# Mutating a minibinder against a Spirosomataceae helix-turn-helix protein

The target is a helix-turn-helix protein from Spirosomataceae, possibly a single domain of it.

Target sequence: MKSKKDLIVDAQPVKEKSVIKLIVEGEEGSLWGRVEYENNLIVDEADSIEQLQKQMRQLLSDFHDLDSKSYEFVIEFDLTAFFIEFDFLKMTKIAELSGLNGSLVRQYATGKKHPSAKQAEKIENAVKQLAQQLSNVHIYAR

Starting minibinder: RKFYFKRNPPLLNQPLSRELRELLREMARELLEAQKIKDPEESEKRIQQIIEYYNKKIEEVLSQ

Computed backbone of the complex, before any changes:
């Protein structure tokens, strides 16, 4: 019988995974992803980030023989894609947390305007602050 | 198209139109099907046909 100690010894250390940038842009309710890998541009469309990642992993496997376990995506959203994926977030509340005007954030969400790098950072920080607040929530079942 | 959540150099210094994105997606799908052809000579012939066709279409889109 294999001891607990043997199982620990047999565990391979987790190799450092490579990181692949997945750029996601929203248009008309769809998410468009692209990956540049070894000078090839791979593009696909999906209705959710979960499905888009699945499709992109399959394409990287099919074209480059890239093992899905050898990498993680770093996902970058434009604001249109962000609000398509996270459609349950109120834009006015995100704007408030970001210190930005709600009408301006709506223009970013529809693609009518594009934020500066500084404005995008404010929105990202607000989203991260919200995630921290949500992680501290406890629900009482009465 | 410019990405604001993380600074990203313009992809190939050219924005991707909807038409270009759709062509690239179609090309990938066709190439995957051609790779499944069991006869290696037939597979390679089909792959070259797909590449020639889509390179021409992409060039037309980029020249607009």
């Amino acid at each position: 019988m294999k001891s607990k100690k043997d199982l620990i010894v047999d565990a391979q250390p987790v190799k450092e995974k490579s990181v692949i940038k997945l750029i996601v842009e929203g248009e008309e309710g769809s998410l468009w992803g692209r990956v540049e890998y070894e000078n090839n541009l791979i593009v696909d469309e999906a209705d959710s980030i979960e499905q888009l990642q699945k499709q992109m992993r399959q394409l990287l496997s099919d074209f480059h023989d890239l093992d899905s376990k050898s990498y993680e995506f770093v996902i970058e959203f434009d604001l249109t894609a962000f609000f398509i994926e996270f459609d349950f977030l109120k834009m006015t509340k995100i704007a408030e947390l970001s210190g930005l005007n709600g009408s301006l954030v709506r223009q970013y969400a529809t693609g009518k305007k594009h934020p500066s790098a500084k404005q995008a950072e404010k929105i990202e920080n607000a989203v991260k602050q919200l995630a921290q607040q949500l992680s501290n929530v406890h629900i009482y079942a009465r | 198209r410019k990405f604001y959540f993380k600074r990203n150099p313009p992809l190939l210094n050219q924005p991707l139109s909807r038409e270009l994105r759709e062509l690239l997606r179609e090309m990938a799908r066709e190439l995957l099907e051609a790779q499944k052809i069991k006869d290696p000579e037939e597979s390679e012939k089909r792959i070259q046909q797909i590449i020639e066709y889509y390179n021409k279409k992409i060039e037309e889109v980029l020249s607009q």

All structures and binding effects here are computed, not measured, and may be mistaken.

1. Asn8Gly scores below the starting design. Asn8 sits in a binder loop without steady target contact, and the glycine version has no reliable pose. Contacts do not explain the drop, though glycine may make the loop too flexible.

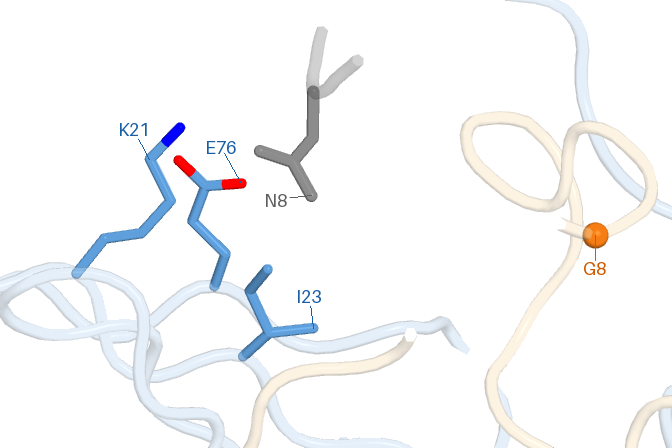
Asn8Gly overlaid on the earlier pose by target Lys21, Ile23 and Glu76, with the old side chain gray, the new one orange and target residues blue. Each close-up shows one of several predicted models, with close polar atoms joined by dashes; the text goes by what most predictions agree on, which may be fewer bonds.

2. Leu16Val scores about level with the starting design and is not kept. Either side chain at this loop position rests against target Arg34, so a smaller aliphatic group seems adequate. Elsewhere, binder Leu24 gains contact with target Leu41, while binder Arg25 stops packing against target Glu45.

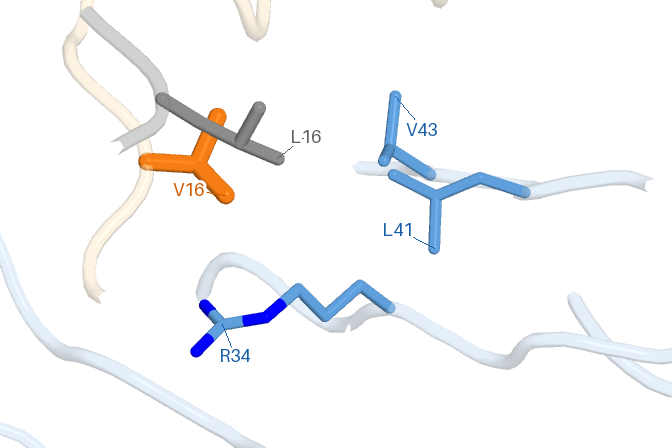
Leu16Val with target Arg34, Leu41 and Val43.

3. With Asn8Tyr, the candidate scores below the starting design. No lost side-chain contact accounts for this, and the tyrosine version cannot be placed confidently. Since both a tiny and a bulky replacement fare worse, asparagine may help shape the loop.

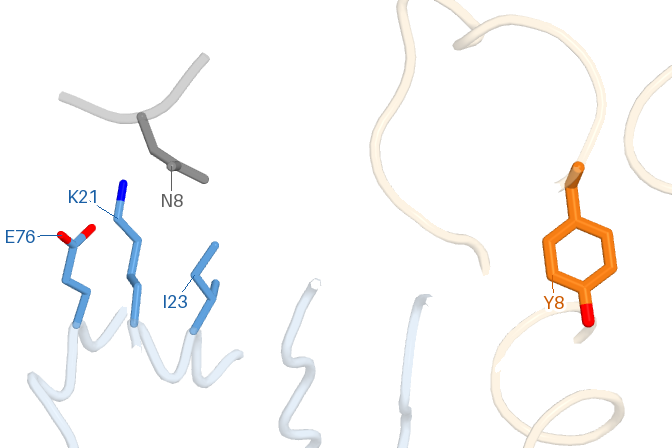
Asn8Tyr overlaid on the earlier pose by target Lys21, Ile23 and Glu76.

4. Tyr4Ser leaves the score essentially unchanged. Tyr4, in the binder's N-terminal loop, has no persistent contact, whereas serine hydrogen-bonds to target Asn40. A small hydroxyl suits that amide, but the bond brings no clear predicted gain, and the mutation is dropped.

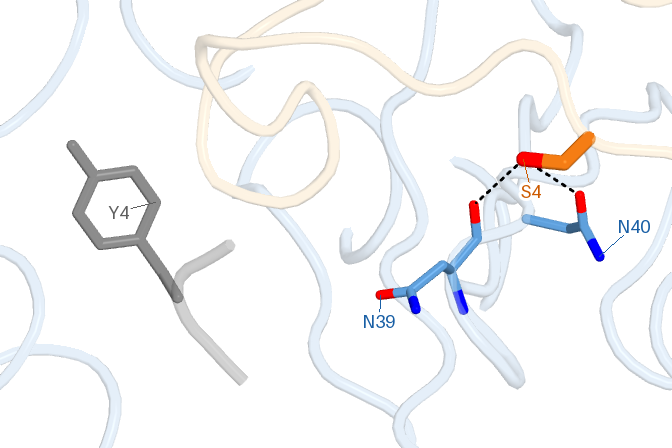
Tyr4Ser by target Asn39 and Asn40, with the old binder overlaid on the new pose.

5. Tyr4Lys also scores on a par with the starting design and is set aside. Lysine only grazes target Glu38 and Asn40, forming no salt bridge despite the nearby acid. The position appears to tolerate quite different side chains.

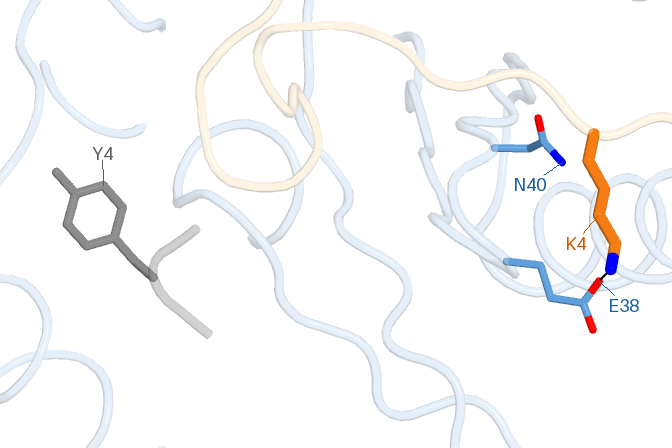
Tyr4Lys by target Glu38 and Asn40, with the old binder overlaid on the new pose.

6. Leu16Trp scores below the starting design. Leucine lies against target Arg34, but tryptophan yields no dependable pose. Given that valine is tolerated, the large ring may be too bulky for this spot.

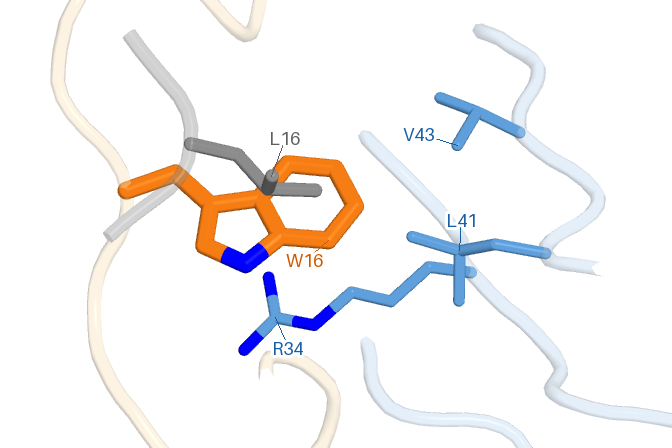
Leu16Trp with target Arg34, Leu41 and Val43.

7. Arg1Glu scores above the starting design and becomes the best design so far. Neither residue holds a steady target contact, so the gain has no direct explanation. Reversing the charge might alter how the binder's N-terminal loop settles. Later candidates carry Glu1.

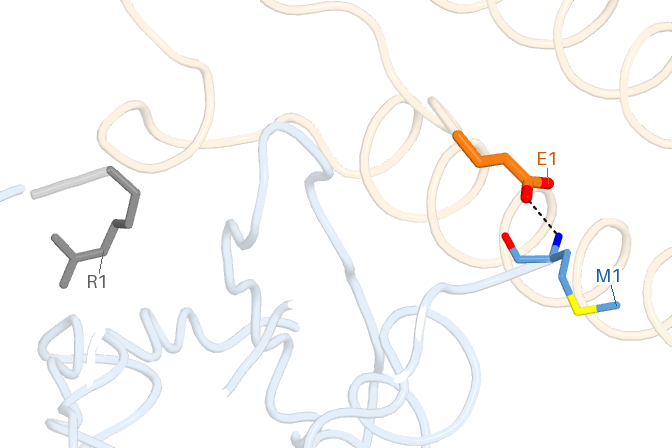
Arg1Glu by target Met1, with the old binder overlaid on the new pose.

8. Arg21Leu + Glu22Arg, both in the binder's first helix, scores below the best design so far. Arg21 forms a salt bridge with target Glu27 and packs against target Trp32, while leucine instead meets target Val43. Binder Glu22 also lies against Trp32, which its replacement only brushes. Further off, binder Leu12 trades target Leu41 for target Lys21, binder Asn13 loses its hydrogen bond to that lysine, and binder Arg18 loses its salt bridge to target Glu28. The lost charge pairs plausibly matter, but the two mutations cannot be separated.

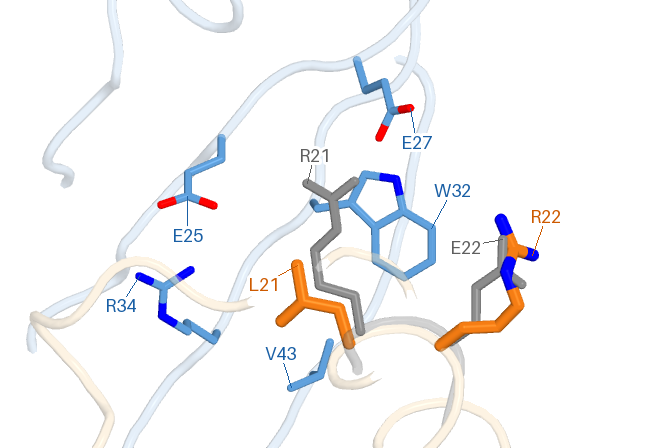
Arg21Leu + Glu22Arg with target Glu25, Glu27, Trp32, Arg34 and Val43.

9. Gln35Asp scores far below the best design so far. Gln35, on the first helix, lightly touches target Asp62 and Phe63, and the aspartate version has no reliable pose. A carboxylate here may be repelled by Asp62, and aspartate is also less favorable in a helix. A light contact does not mean a position is free to change.

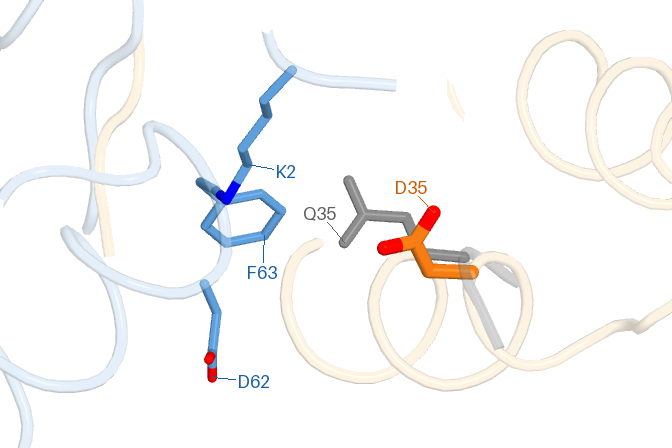
Gln35Asp overlaid on the earlier pose by target Lys2, Asp62 and Phe63.

10. The Leu12Lys candidate scores below the best design so far. From its loop, binder Leu12 nestles against target Ile23, Arg34, Val35, Glu36 and Leu41, and its backbone hydrogen-bonds to Arg34. With lysine, the pose becomes uncertain. This partly hydrophobic patch probably accommodates a charged group poorly.

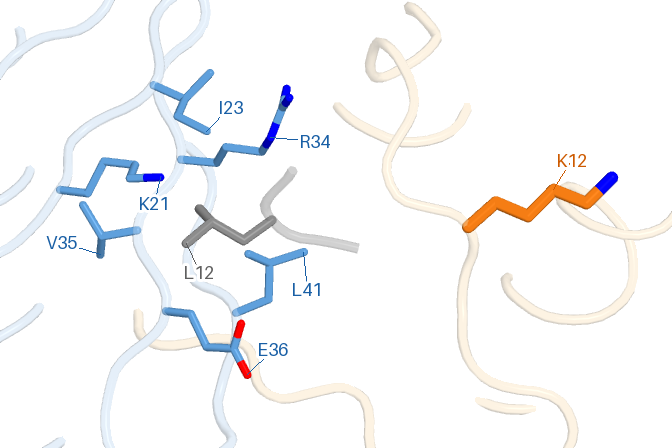
Leu12Lys overlaid on the earlier pose by target Lys21, Ile23, Arg34, Val35, Glu36 and Leu41.

11. Leu12Glu + Arg18Asn scores below the best design so far, with no trustworthy pose. One mutation puts a charge into Leu12's patch, and the other removes the cation that pairs with target Glu27 and Glu28 from the first helix. Either could be responsible.

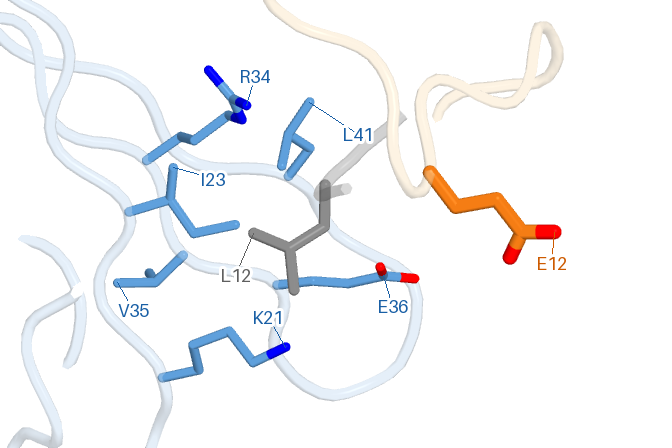
Leu12Glu overlaid on the earlier pose by target Lys21, Ile23, Arg34, Val35, Glu36 and Leu41.

12. For Leu12Pro, the score falls far below the best design so far, and no confident pose emerges. Proline is nonpolar but lacks leucine's reach. It also restricts the backbone and has no amide hydrogen, which could disrupt the hydrogen bonding to target Arg34.

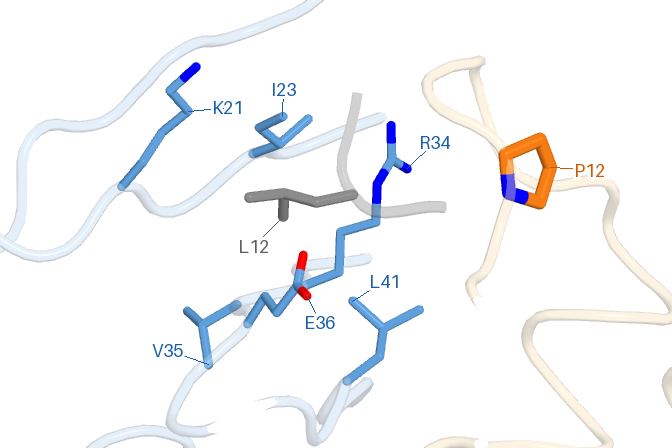
Leu12Pro overlaid on the earlier pose by target Lys21, Ile23, Arg34, Val35, Glu36 and Leu41.

13. Lys6Glu + Gln35Asp scores far below the best design so far. Binder Lys6, in the N-terminal loop, only skims target Asn39, and Gln35 sits by target Asp62 and Phe63; the double mutant cannot be placed reliably. Gln35Asp alone already causes a large drop, so this says little about Lys6Glu.

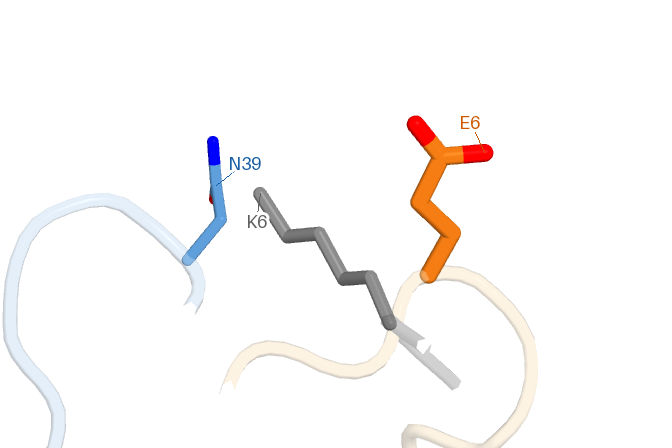
Lys6Glu overlaid on the earlier pose by target Asn39.

14. Leu16Lys scores far below the best design so far and leaves the pose unresolved. Lysine would bring a positive charge to where leucine rests on target Arg34, so repulsion is a likely cause. Together with the valine and tryptophan results, this suggests a modest, uncharged side chain at position 16.

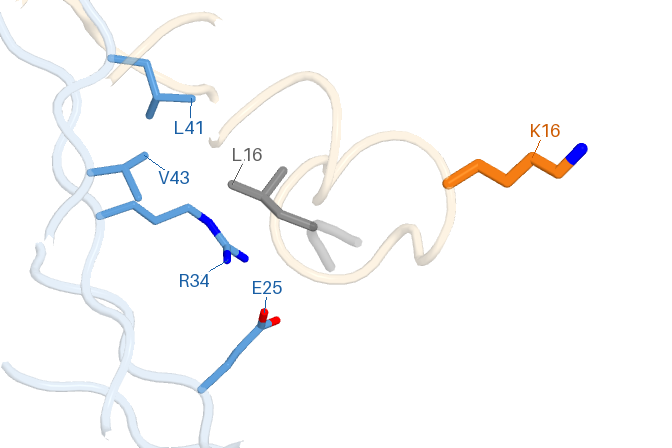
Leu16Lys overlaid on the earlier pose by target Glu25, Arg34, Leu41 and Val43.

15. Lys6Gln + Arg21Lys scores above the best design so far, and both mutations are carried forward. Where Lys6 merely brushes target Asn39, Gln6 hydrogen-bonds to target Glu36. Binder Lys21 retains arginine's contacts with target Glu27 and Trp32, adds a salt bridge to target Glu25 and reaches target Val43, although binder Arg18 gives up its bridge to Glu27. A flexible cation seems well suited to these neighboring acids, but neither mutation can be credited alone.

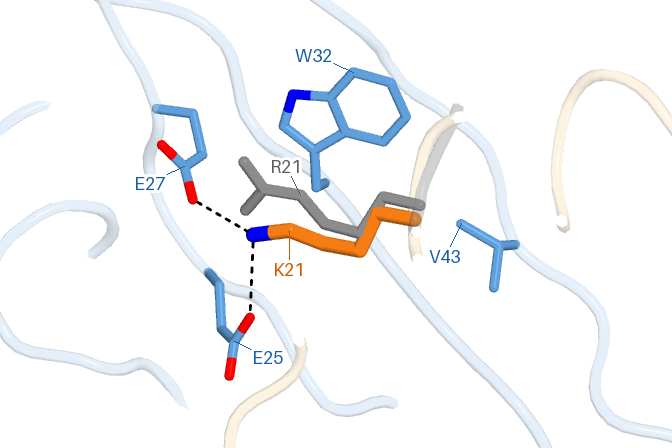
Arg21Lys with target Glu25, Glu27, Trp32 and Val43.

16. Tyr4Asn scores above the best design so far and takes its place. By now Tyr4 leans on target Asn39, whereas asparagine only lightly touches Asn39 and Asn40. The new contacts come from binder Gln6, which packs against target Asn40 and Leu41 and hydrogen-bonds to the Leu41 backbone. The loop may be settling more closely along the target strand. Size alone need not explain this, since serine made no difference in the starting design.

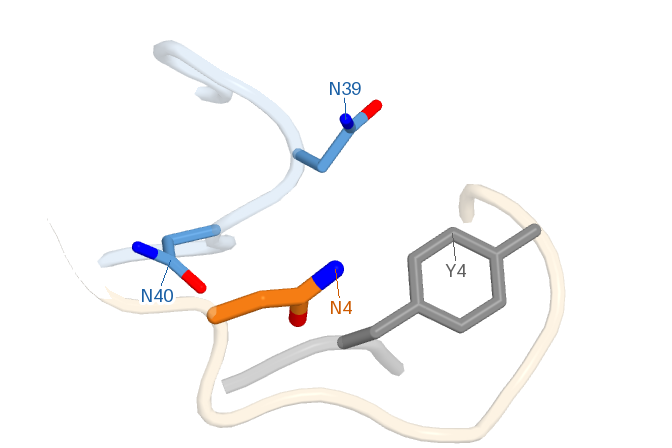
Tyr4Asn by target Asn39 and Asn40, with the old binder overlaid on the new pose.

17. With Leu11Trp, the candidate scores above the best design so far and is kept. Leu11, in the loop, grazes target Arg34 and Leu41, and tryptophan has no steady target contact at all. However, binder Gln6 gains a backbone hydrogen bond to target Asn40, and binder Pro9 comes to rest on target Asn39. The predicted benefit may be indirect, through the loop's shape.

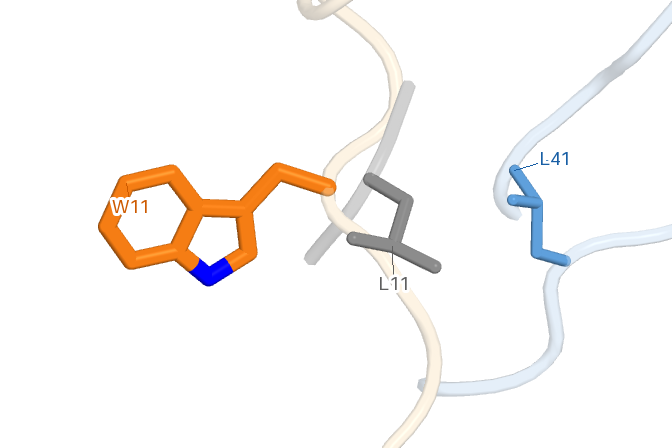
Leu11Trp with target Leu41.

18. Leu12Gln scores below the best design so far. Leucine's packing against target Lys21, Ile23, Arg34, Val35, Glu36 and Leu41 disappears, along with its backbone hydrogen bond to Arg34. Glutamine makes only a backbone hydrogen bond to Glu36. Even a neutral polar residue seems a poor substitute for leucine's branched hydrocarbon.

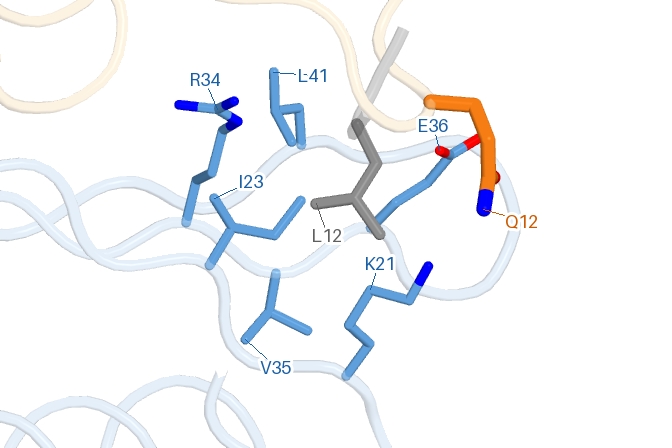
Leu12Gln with target Lys21, Ile23, Arg34, Val35, Glu36 and Leu41.

The best design overall is candidate 17, which carries Arg1Glu + Tyr4Asn + Lys6Gln + Leu11Trp + Arg21Lys. It scores far above the starting design, and its predicted interface is confident.

Final minibinder: EKFNFQRNPPWLNQPLSRELKELLREMARELLEAQKIKDPEESEKRIQQIIEYYNKKIEEVLSQ

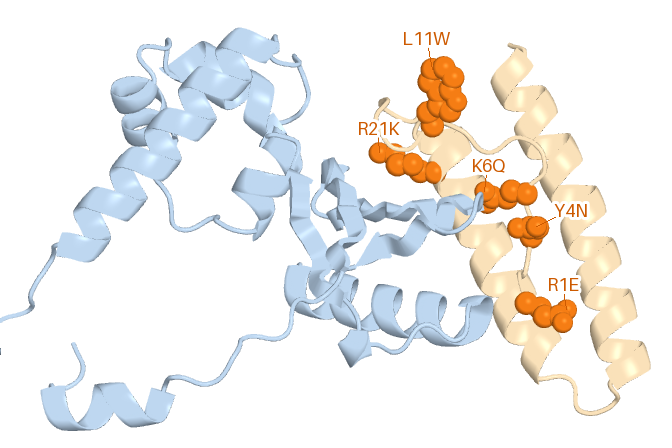
The final complex, with the target pale blue, the binder pale orange and the side chains that differ from the start as orange spheres.

The predictions favor a binder whose N-terminal loop follows the target strand at Asn40 and Leu41. Binder Phe3, Phe5 and Gln6 make backbone hydrogen bonds to Asn40, and the two phenylalanines also pack against target Phe63. The favored loop has asparagine at 4 and 8 and glutamine at 6, plus Glu1 and Trp11, which seem to act indirectly. It needs leucine at 12 for the patch around target Ile23, Val35 and Leu41, and leucine or valine at 16 against target Arg34.

On the first helix, the predictions favor positive side chains facing the target's acids: binder Arg18 with Glu27 and Glu28, binder Lys21 with Glu25 and Glu27, and binder Arg25 with Asp44. These also pack against target Trp32. Binder Leu24, Ala28, Leu31 and Leu32, none of them varied here, supply nonpolar contact with target Val43, Leu59 and Phe63, and a neutral Gln35 rests on Phe63.

The predictions disfavor charged, polar or proline residues at binder position 12, lysine or tryptophan at 16, glycine or tyrosine at 8, and aspartate at 35. Removing the positive charge at 18 or 21 also looks risky, although each was tried only alongside another mutation.